# Nanobody substitutions against a Brevundimonas DUF3168 protein

The target is a DUF3168 domain-containing protein from Brevundimonas.

Target sequence: MSDPSLALQTAVEAALRGSTDLAQAMEGRVRLYPLAPPNEAPFPYLTIGEDQIIGDETECSASSEAYTTIHVWTRLDGDVSESRAQAKRIGAVVRAVINRRLSVAGFDVVECEFRSARHLTDPDRRTAHTVIEHRLLLDPA

Starting nanobody, numbered sequentially along the chain: QLQLVESGGGLVQAGGSMRLSCAASRNIGYYEVGWHRQAPGKQRELVAKIFFGYIEYADSVKGRFTISRDNTKNTVYLQMNSLKVEDTAVYYCAAELFMRREEYWGQGTQVTVSS

Co-folded model of the target and the binder:
Amino acid sequence: MSDPSLALQTAVEAALRGSTDLAQAMEGRVRLYPLAPPNEAPFPYLTIGEDQIIGDETECSASSEAYTTIHVWTRLDGDVSESRAQAKRIGAVVRAVINRRLSVAGFDVVECEFRSARHLTDPDRRTAHTVIEHRLLLDPA
Amino acid sequence: QLQLVESGGGLVQAGGSMRLSCAASRNIGYYEVGWHRQAPGKQRELVAKIFFGYIEYADSVKGRFTISRDNTKNTVYLQMNSLKVEDTAVYYCAAELFMRREEYWGQGTQVTVSS
């Protein structure tokens, strides 16, 4: 069985980069850094958190349960209220993009469940940080 | 698997200070990391947790304890000041990537505060 973690990350990246709604919410382009962003990356930007893959141990099933997070980072020149509002708007679009049908190479996406949104502000009250968490159930195709 | 190793515990007089370290075997930047403690005969309780820049403390330690993180060293610290005898416990480091899935725990380090 191929590694669902890489296939899932690839599918999430493609879905996010291909969304015109997301580009619009992100001031015209989707800045996505699947690893760490470069130093002084322009806001807004997205990162993808580490995935967790949990196997199904049943005798006839090779289903995988996957958890993934997308992180939204915004900063509007010391206006934390507007930074938080932008992060929430972008997060809602991220949620909608992931809730659509993802094409995960080698797998059928049986379930895709929004789990939570966490809305945070850094201690300096400059950067807003929204975390969107999803659970997926993946069957080999 | 993620491994966590606590260090820095020991014996300290009341009013003193001590710094605990939790070294992770790999990058934990996306983990919510916390310190917990368990005194003899008591249930384990949360002391402090950190997720990126967001920090929570138990009421009993606010103003005395400070949690911090150094992602270049994959290490989370607990600075404990103004220690009291009731802070005596085994202190555990715990990390969680998703709230109800997998938790990773260290083996604990003993902190003993003498009067």
């Amino acid at each position: 069985m191929s590694d669902p973690s890489l296939a899932l990350q690839t599918a999430v990246e493609a879905a996010l980069r291909g969304s015109t709604d997301l580009a619009q919410a992100m001031e015209g382009r989707v800045r996505l850094y699947p690893l760490a962003p470069p130093n002084e990356a322009p806001f807004p930007y997205l990162t993808i958190g580490e995935d967790q893959i949990i196997g199904d141990e049943t005798e006839c099933s090779a289903s995988s349960e996957a958890y993934t997070t997308i992180h939204v980072w915004t900063r509007l020149d010391g206006d934390v209220s507007e930074s938080r509002a932008q992060a929430k708007r972008i997060g809602a679009v991220v949620r909608a993009v992931i809730n659509r049908r993802l094409s995960v190479a080698g797998f059928d996406v049986v379930e895709c469940e929004f789990r939570s949104a966490r809305h945070l502000t850094d201690p300096d009250r400059r950067t807003a940080h929204t975390v969107i968490e999803h659970r997926l159930l993946l069957d080999p195709a | 698997q993620l491994q966590l190793v606590e260090s820095g515990g020991g014996l300290v007089q009341a009013g003193g200070s001590m710094r605990l370290s939790c070294a992770a075997s790999r990058n934990i930047g996306y983990y919510e990391v916390g310190w917990h403690r368990q005194a003899p005969g008591k249930q384990r309780e949360l002391v402090a947790k950190i997720f990126f820049g967001y920090i929570e403390y138990a009421d009993s330690v606010k103003g005395r304890f400070t949690i911090s993180r150094d992602n270049t060293k994959n290490t989370v610290y607990l600075q404990m000041n103004s220690l009291k005898v009731e802070d005596t416990a085994v202190y555990y480091c715990a990390a969680e990537l998703f709230m109800r899935r997998e938790e990773y725990w260290g083996q604990g380090t003993q902190v003993t505060v003498s009067s």

All structures and binding effects here are computed, not measured.

## Step 1: p.Leu97Ile

With p.Leu97Ile, predicted binding is far weaker than for the starting design, which remains the incumbent. Leu97, in the binder's CDR3, rests against target Glu50, whereas the variant cannot be placed reliably on the target. Isoleucine is the same size but branches closer to the backbone, so the difficulty may lie in side-chain shape or loop conformation.

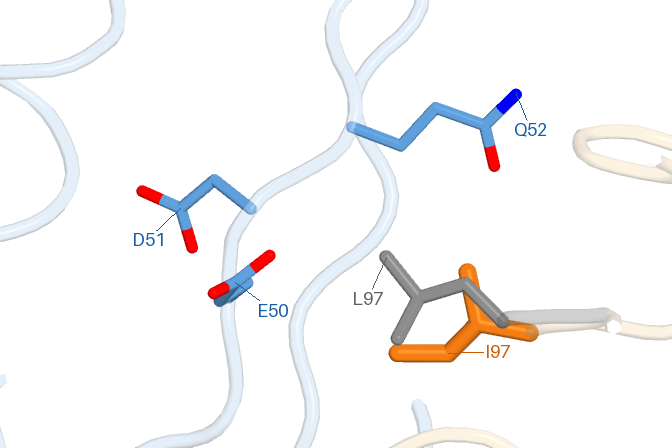
Binder p.Leu97Ile beside target Glu50, Asp51 and Gln52, with the old side chain in gray, the new one in orange and target residues in blue. Throughout, dashed lines are the polar contacts of just the one model drawn; a bond that most other predictions lack is treated as absent in the text.

## Step 2: p.Phe98His

The substitution p.Phe98His is predicted to be strongly deleterious and is dropped. Phe98 in CDR3 lies across target strand residues Gln52, Tyr67, Thr68, Thr69 and Glu133. No dependable binding mode emerges with histidine, whose smaller, more polar ring probably covers this broad patch less well.

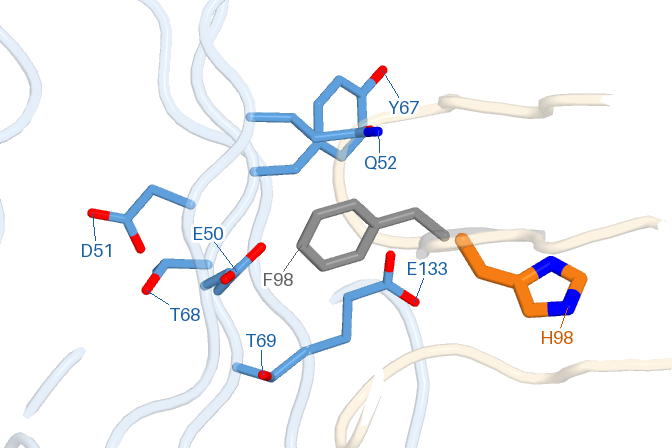
Binder p.Phe98His overlaid on the incumbent's pose, near target Gln52, Tyr67, Thr68, Thr69 and Glu133.

## Step 3: p.Phe98Pro

The p.Phe98Pro variant is a much poorer predicted binder, so the incumbent stands. CDR3 loses the ring that spans the target patch around Tyr67 and Thr69, and proline's own contacts are uncertain. Its restricted backbone could distort the loop, although losing the phenyl ring would explain both this result and the histidine one.

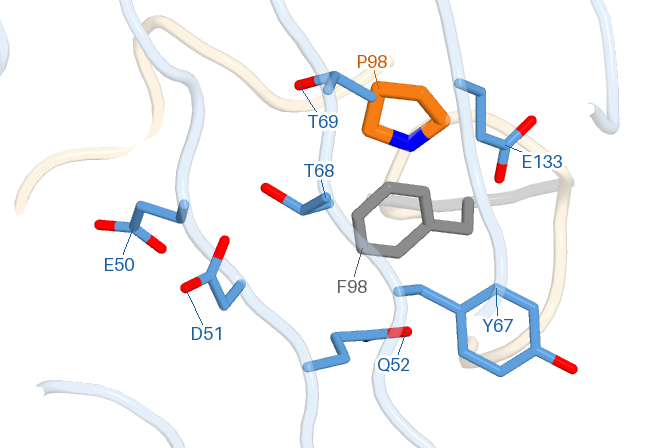
Binder p.Phe98Pro superimposed on the incumbent's pose, with target residues including Gln52, Tyr67 and Thr69.

## Step 4: p.Glu32Trp

Introducing p.Glu32Trp makes the design far inferior by the score, and glutamate stays. Glu32 in CDR1 forms a salt bridge with target Arg118. Tryptophan can stack against arginine in principle, but no convincing complex appears here. Loss of the charge pair, added bulk or both are plausible causes.

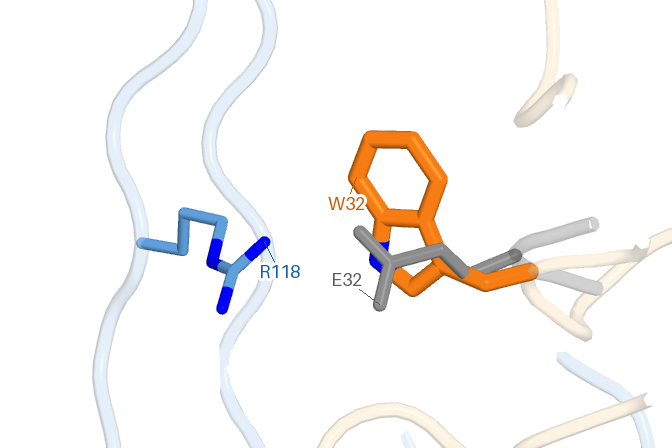
Binder p.Glu32Trp next to target Arg118.

## Step 5: p.Tyr30Phe + p.Arg101Met

Together, p.Tyr30Phe + p.Arg101Met are expected to give a much weaker binder, and neither is kept. In the incumbent, CDR1 Tyr30 hydrogen-bonds to target Thr47 and sits against Gly49 and His71, while CDR3 Arg101 leans on target Tyr67.

Phenylalanine lacks the tyrosine hydroxyl, and methionine lacks arginine's charged, flat end. Either loss could matter, but the variant's placement is unresolved and the two effects cannot be separated.

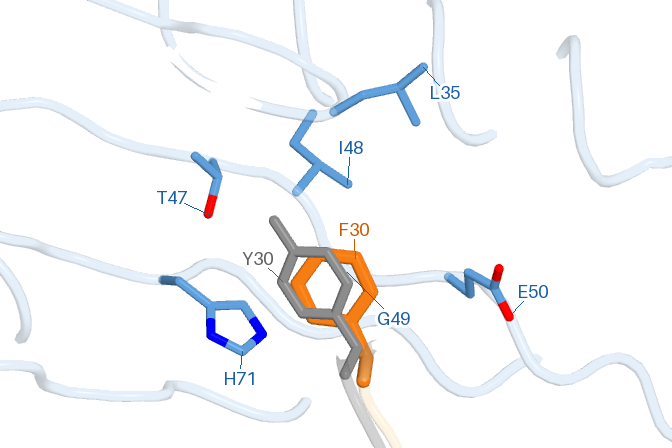
Binder p.Tyr30Phe among target Leu35, Thr47, Ile48, Gly49, Glu50 and His71.

## Step 6: p.Tyr54His

With p.Tyr54His, predicted binding is stronger, and this variant becomes the incumbent. Tyr54 in CDR2 contacts only target Leu120. Histidine keeps that contact and also fits against target Thr121, Asp122 and His129, forming hydrogen bonds to the Thr121 backbone and to Asp122 and His129. Elsewhere, binder Tyr30 gains contact with target Ile48.

The compact imidazole can both donate and accept hydrogen bonds. That probably suits this polar spot, where a target strand runs into a loop, better than the longer tyrosine does.

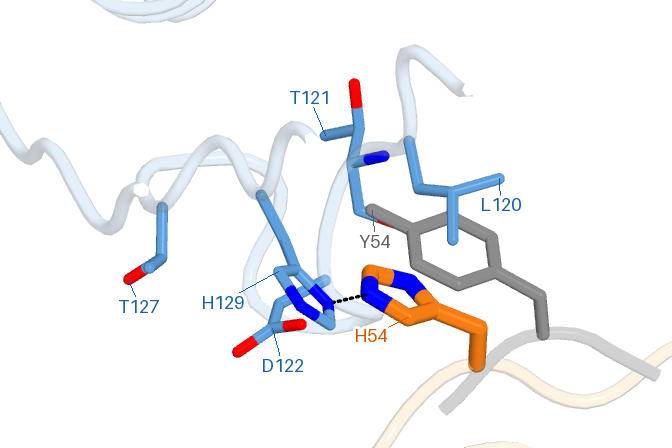
Binder p.Tyr54His with target Leu120, Thr121, Asp122, Thr127 and His129.

## Step 7: p.Tyr30Leu + p.Phe51Gln

The pair p.Tyr30Leu + p.Phe51Gln is predicted to be highly deleterious relative to the new incumbent and is discarded. Binder Tyr30 at this stage hydrogen-bonds to target Thr47 and the Leu35 backbone, and lies against Ile48, Gly49 and His71. Phe51 in CDR2 covers target Arg118, Leu120 and Val131.

The variant has no well-defined position on the target. Leucine cannot make side-chain hydrogen bonds, and glutamine seems a poor match for a largely nonpolar patch, but their shares of the loss are unknown.

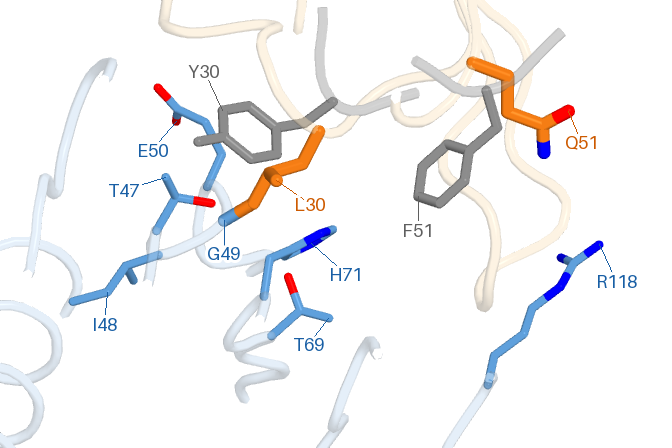
Binder p.Tyr30Leu + p.Phe51Gln near target residues including Thr47, Gly49, His71 and Arg118.

## Step 8: p.Glu32Arg + p.Leu97Phe

Combining p.Glu32Arg + p.Leu97Phe yields a far poorer predicted binder, leaving the incumbent in place. Binder Glu32 pairs with target Arg118, so reversing its charge would be expected to cause repulsion. Binder Leu97 meets target Glu50, where a phenyl ring may be too bulky. With two simultaneous changes and no trustworthy model of the complex, neither explanation is established.

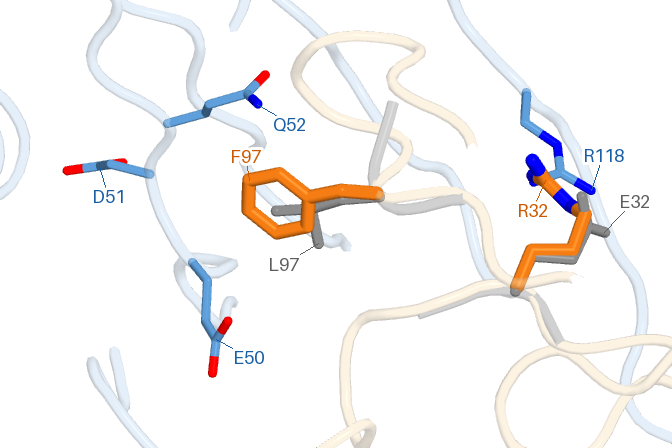
Binder p.Glu32Arg + p.Leu97Phe laid over the incumbent's pose, beside target Glu50, Asp51, Gln52 and Arg118.

## Step 9: p.Met99Phe

The substitution p.Met99Phe is predicted to be beneficial and joins His54 in the incumbent. Met99 in CDR3 touches target Arg118 and hydrogen-bonds through its backbone to target Glu133. Phe99 gives up the Arg118 contact, keeps the Glu133 bond and adds a backbone hydrogen bond to target Arg115. Meanwhile, binder Tyr30 trades contact with target Ile48 for Glu50.

Because the new bond comes from the binder's backbone, the ring may help indirectly, by settling CDR3 into a more favorable position.

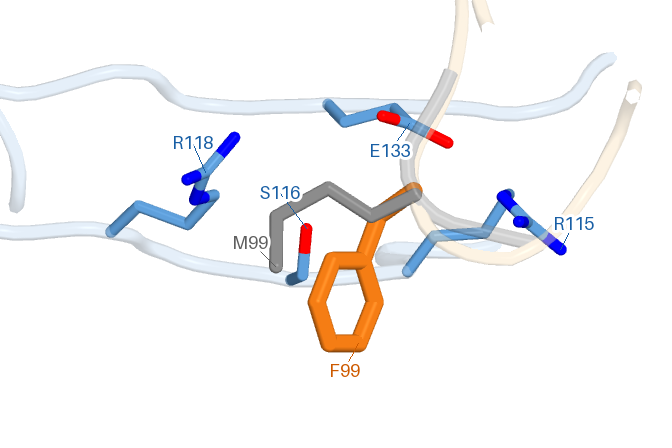
Binder p.Met99Phe with target Arg115, Ser116, Arg118 and Glu133.

## Step 10: p.Phe98Ile

Predicted binding is much weaker with p.Phe98Ile, which is not carried forward. The incumbent's Phe98 reaches target Asp51 as well as Gln52, Tyr67, Thr68, Thr69 and Glu133, while no reliable contacts can be assigned to isoleucine. Alongside the histidine and proline results, this suggests that the site needs a side chain that is at once broad, flat and nonpolar.

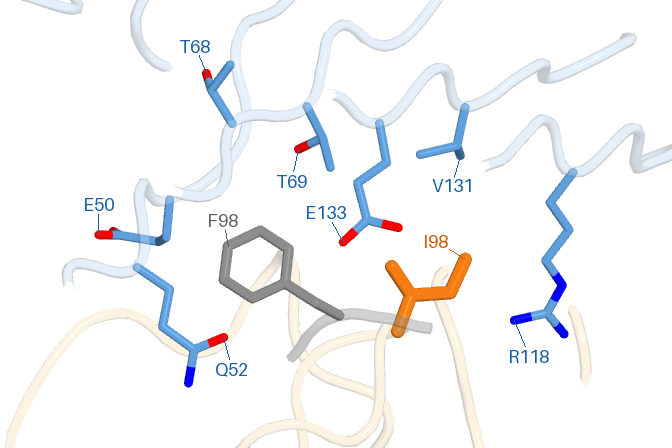
Binder p.Phe98Ile near target residues including Gln52, Thr68, Thr69 and Glu133.

## Step 11: p.Tyr30Arg

By the score, p.Tyr30Arg is far inferior to the incumbent, so tyrosine is retained. Binder Tyr30 hydrogen-bonds to target Thr47 and nestles against Gly49, Glu50 and His71. Arginine might look like a natural partner for that glutamate, yet the variant's binding geometry is uncertain. A flexible, charged chain probably cannot reproduce the fit of a rigid ring tipped with a hydroxyl.

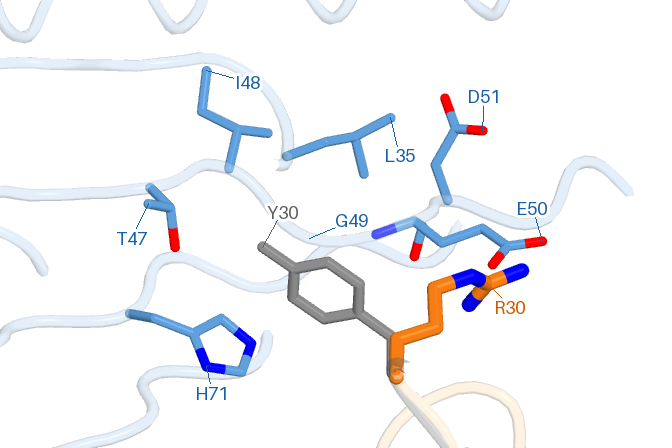
Binder p.Tyr30Arg overlaid on the incumbent's pose, near target Thr47, Gly49, Glu50 and His71.

## Step 12: p.Gly53Ser + p.Phe98Ile

A design carrying p.Gly53Ser + p.Phe98Ile is expected to be a far weaker binder and is set aside. Gly53 in CDR2 only grazes target Pro123, whereas binder Phe98 covers the wide patch around target Tyr67. The variant yields no credible bound arrangement. Since p.Phe98Ile alone causes a large predicted loss from the same incumbent, it is enough to explain this outcome, which says little about serine.

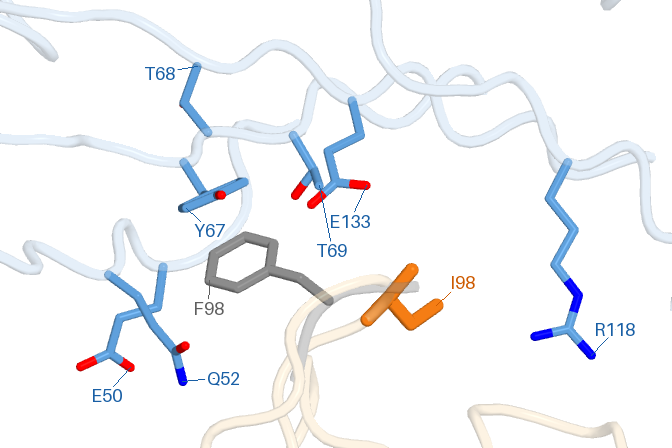
Binder p.Phe98Ile, from the paired substitutions, beside target Gln52, Tyr67, Thr68, Thr69 and Glu133.

## Step 13: p.Phe51Ser

The p.Phe51Ser variant is a much poorer predicted binder, and the incumbent is unchanged. Binder Phe51 presses against target Arg118, Leu120, His129 and Val131. Serine's contacts cannot be modelled with confidence, but it is probably too short and polar to cover that surface. The earlier glutamine-containing pair is consistent with a need for nonpolar bulk here.

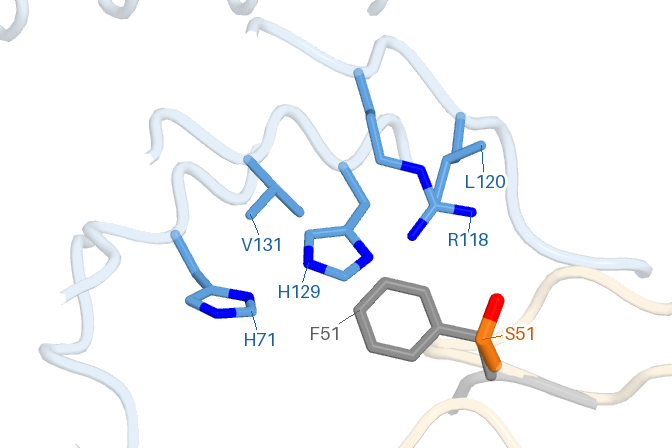
Binder p.Phe51Ser superimposed on the incumbent's pose, with target His71, Arg118, Leu120, His129 and Val131.

## Step 14: p.Phe52Tyr

The substitution p.Phe52Tyr is predicted to be severely deleterious and is rejected. Phe52 in CDR2 sits among the rings of target His71, Trp73 and His129. Adding just a hydroxyl leaves the nanobody without a clear placement. The cluster may have no room for that group, or may bury it without a hydrogen-bond partner.

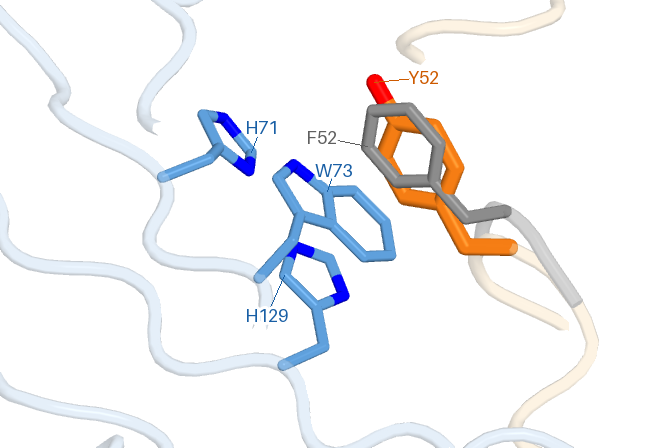
Binder p.Phe52Tyr among target His71, Trp73 and His129.

## Step 15: p.Gly53Ser + p.Ile55Thr

Together, p.Gly53Ser + p.Ile55Thr give a better predicted binder, and both CDR2 substitutions enter the incumbent. Where binder Gly53 merely brushes target Pro123, Ser53 rests against it and hydrogen-bonds to target Asp122. Binder position 55 makes no consistent target contact as either isoleucine or threonine. Binder His54 loses its packing against target His129 but keeps the hydrogen bond.

Serine's small hydroxyl-bearing side chain plausibly extends the polar network at this loop. Neither substitution is tested alone, however, so an indirect contribution from threonine remains possible.

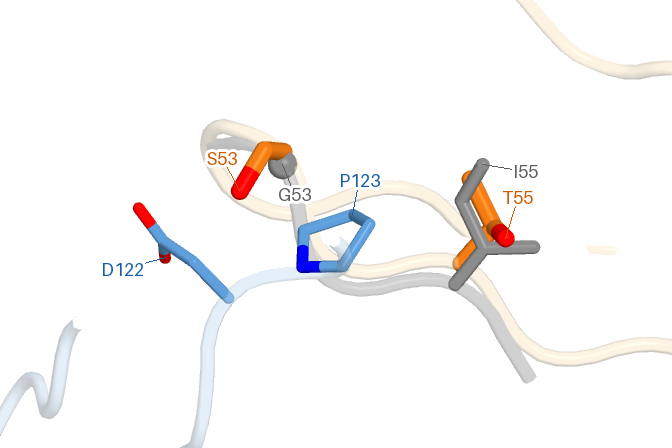
Binder p.Gly53Ser + p.Ile55Thr with target Asp122 and Pro123.

## The resulting design: p.Gly53Ser + p.Tyr54His + p.Ile55Thr + p.Met99Phe

The best design overall carries these four substitutions. Its predicted binding is far stronger than that of the starting nanobody, and its interface is modelled with moderate confidence.

Final sequence: QLQLVESGGGLVQAGGSMRLSCAASRNIGYYEVGWHRQAPGKQRELVAKIFFSHTEYADSVKGRFTISRDNTKNTVYLQMNSLKVEDTAVYYCAAELFFRREEYWGQGTQVTVSS

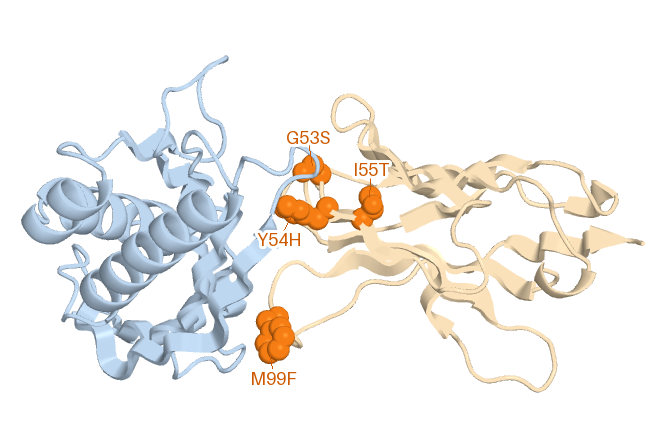
The whole final complex, with the target in pale blue, the binder in pale orange and side chains that differ from the start as orange spheres.

## What this target wants from a binder

The predictions favor aromatic side chains laid over the target's strands. Binder Phe98 covers the patch around target Tyr67 and Thr69, binder Phe51 meets target Leu120 and Val131, and binder Phe52 fits among target His71, Trp73 and His129. Tyrosine is favored at binder position 30, where it combines packing with hydrogen bonds to target Thr47 and the Leu35 backbone.

Around that core, the models pair binder Glu32 with target Arg118 and place binder Leu97 against target Glu50. The salt bridge from binder Arg26 to target Glu50 and the contact of binder Arg101 with target Tyr67 also persist, though no step isolates their value.

The predicted gains come beside these anchors. Compact hydrogen-bonding residues, binder His54 and probably Ser53, suit the target region from Thr121 to Pro123. Phenylalanine is favored over methionine at binder position 99, where the backbone engages target Arg115 and Glu133.

The predictions argue against smaller or more polar residues at binder positions 51 and 98, against replacing Tyr30, and against giving up the negative charge at position 32. They also disfavor two seemingly conservative substitutions, p.Leu97Ile and p.Phe52Tyr, which suggests that exact shape matters here as well as chemical class.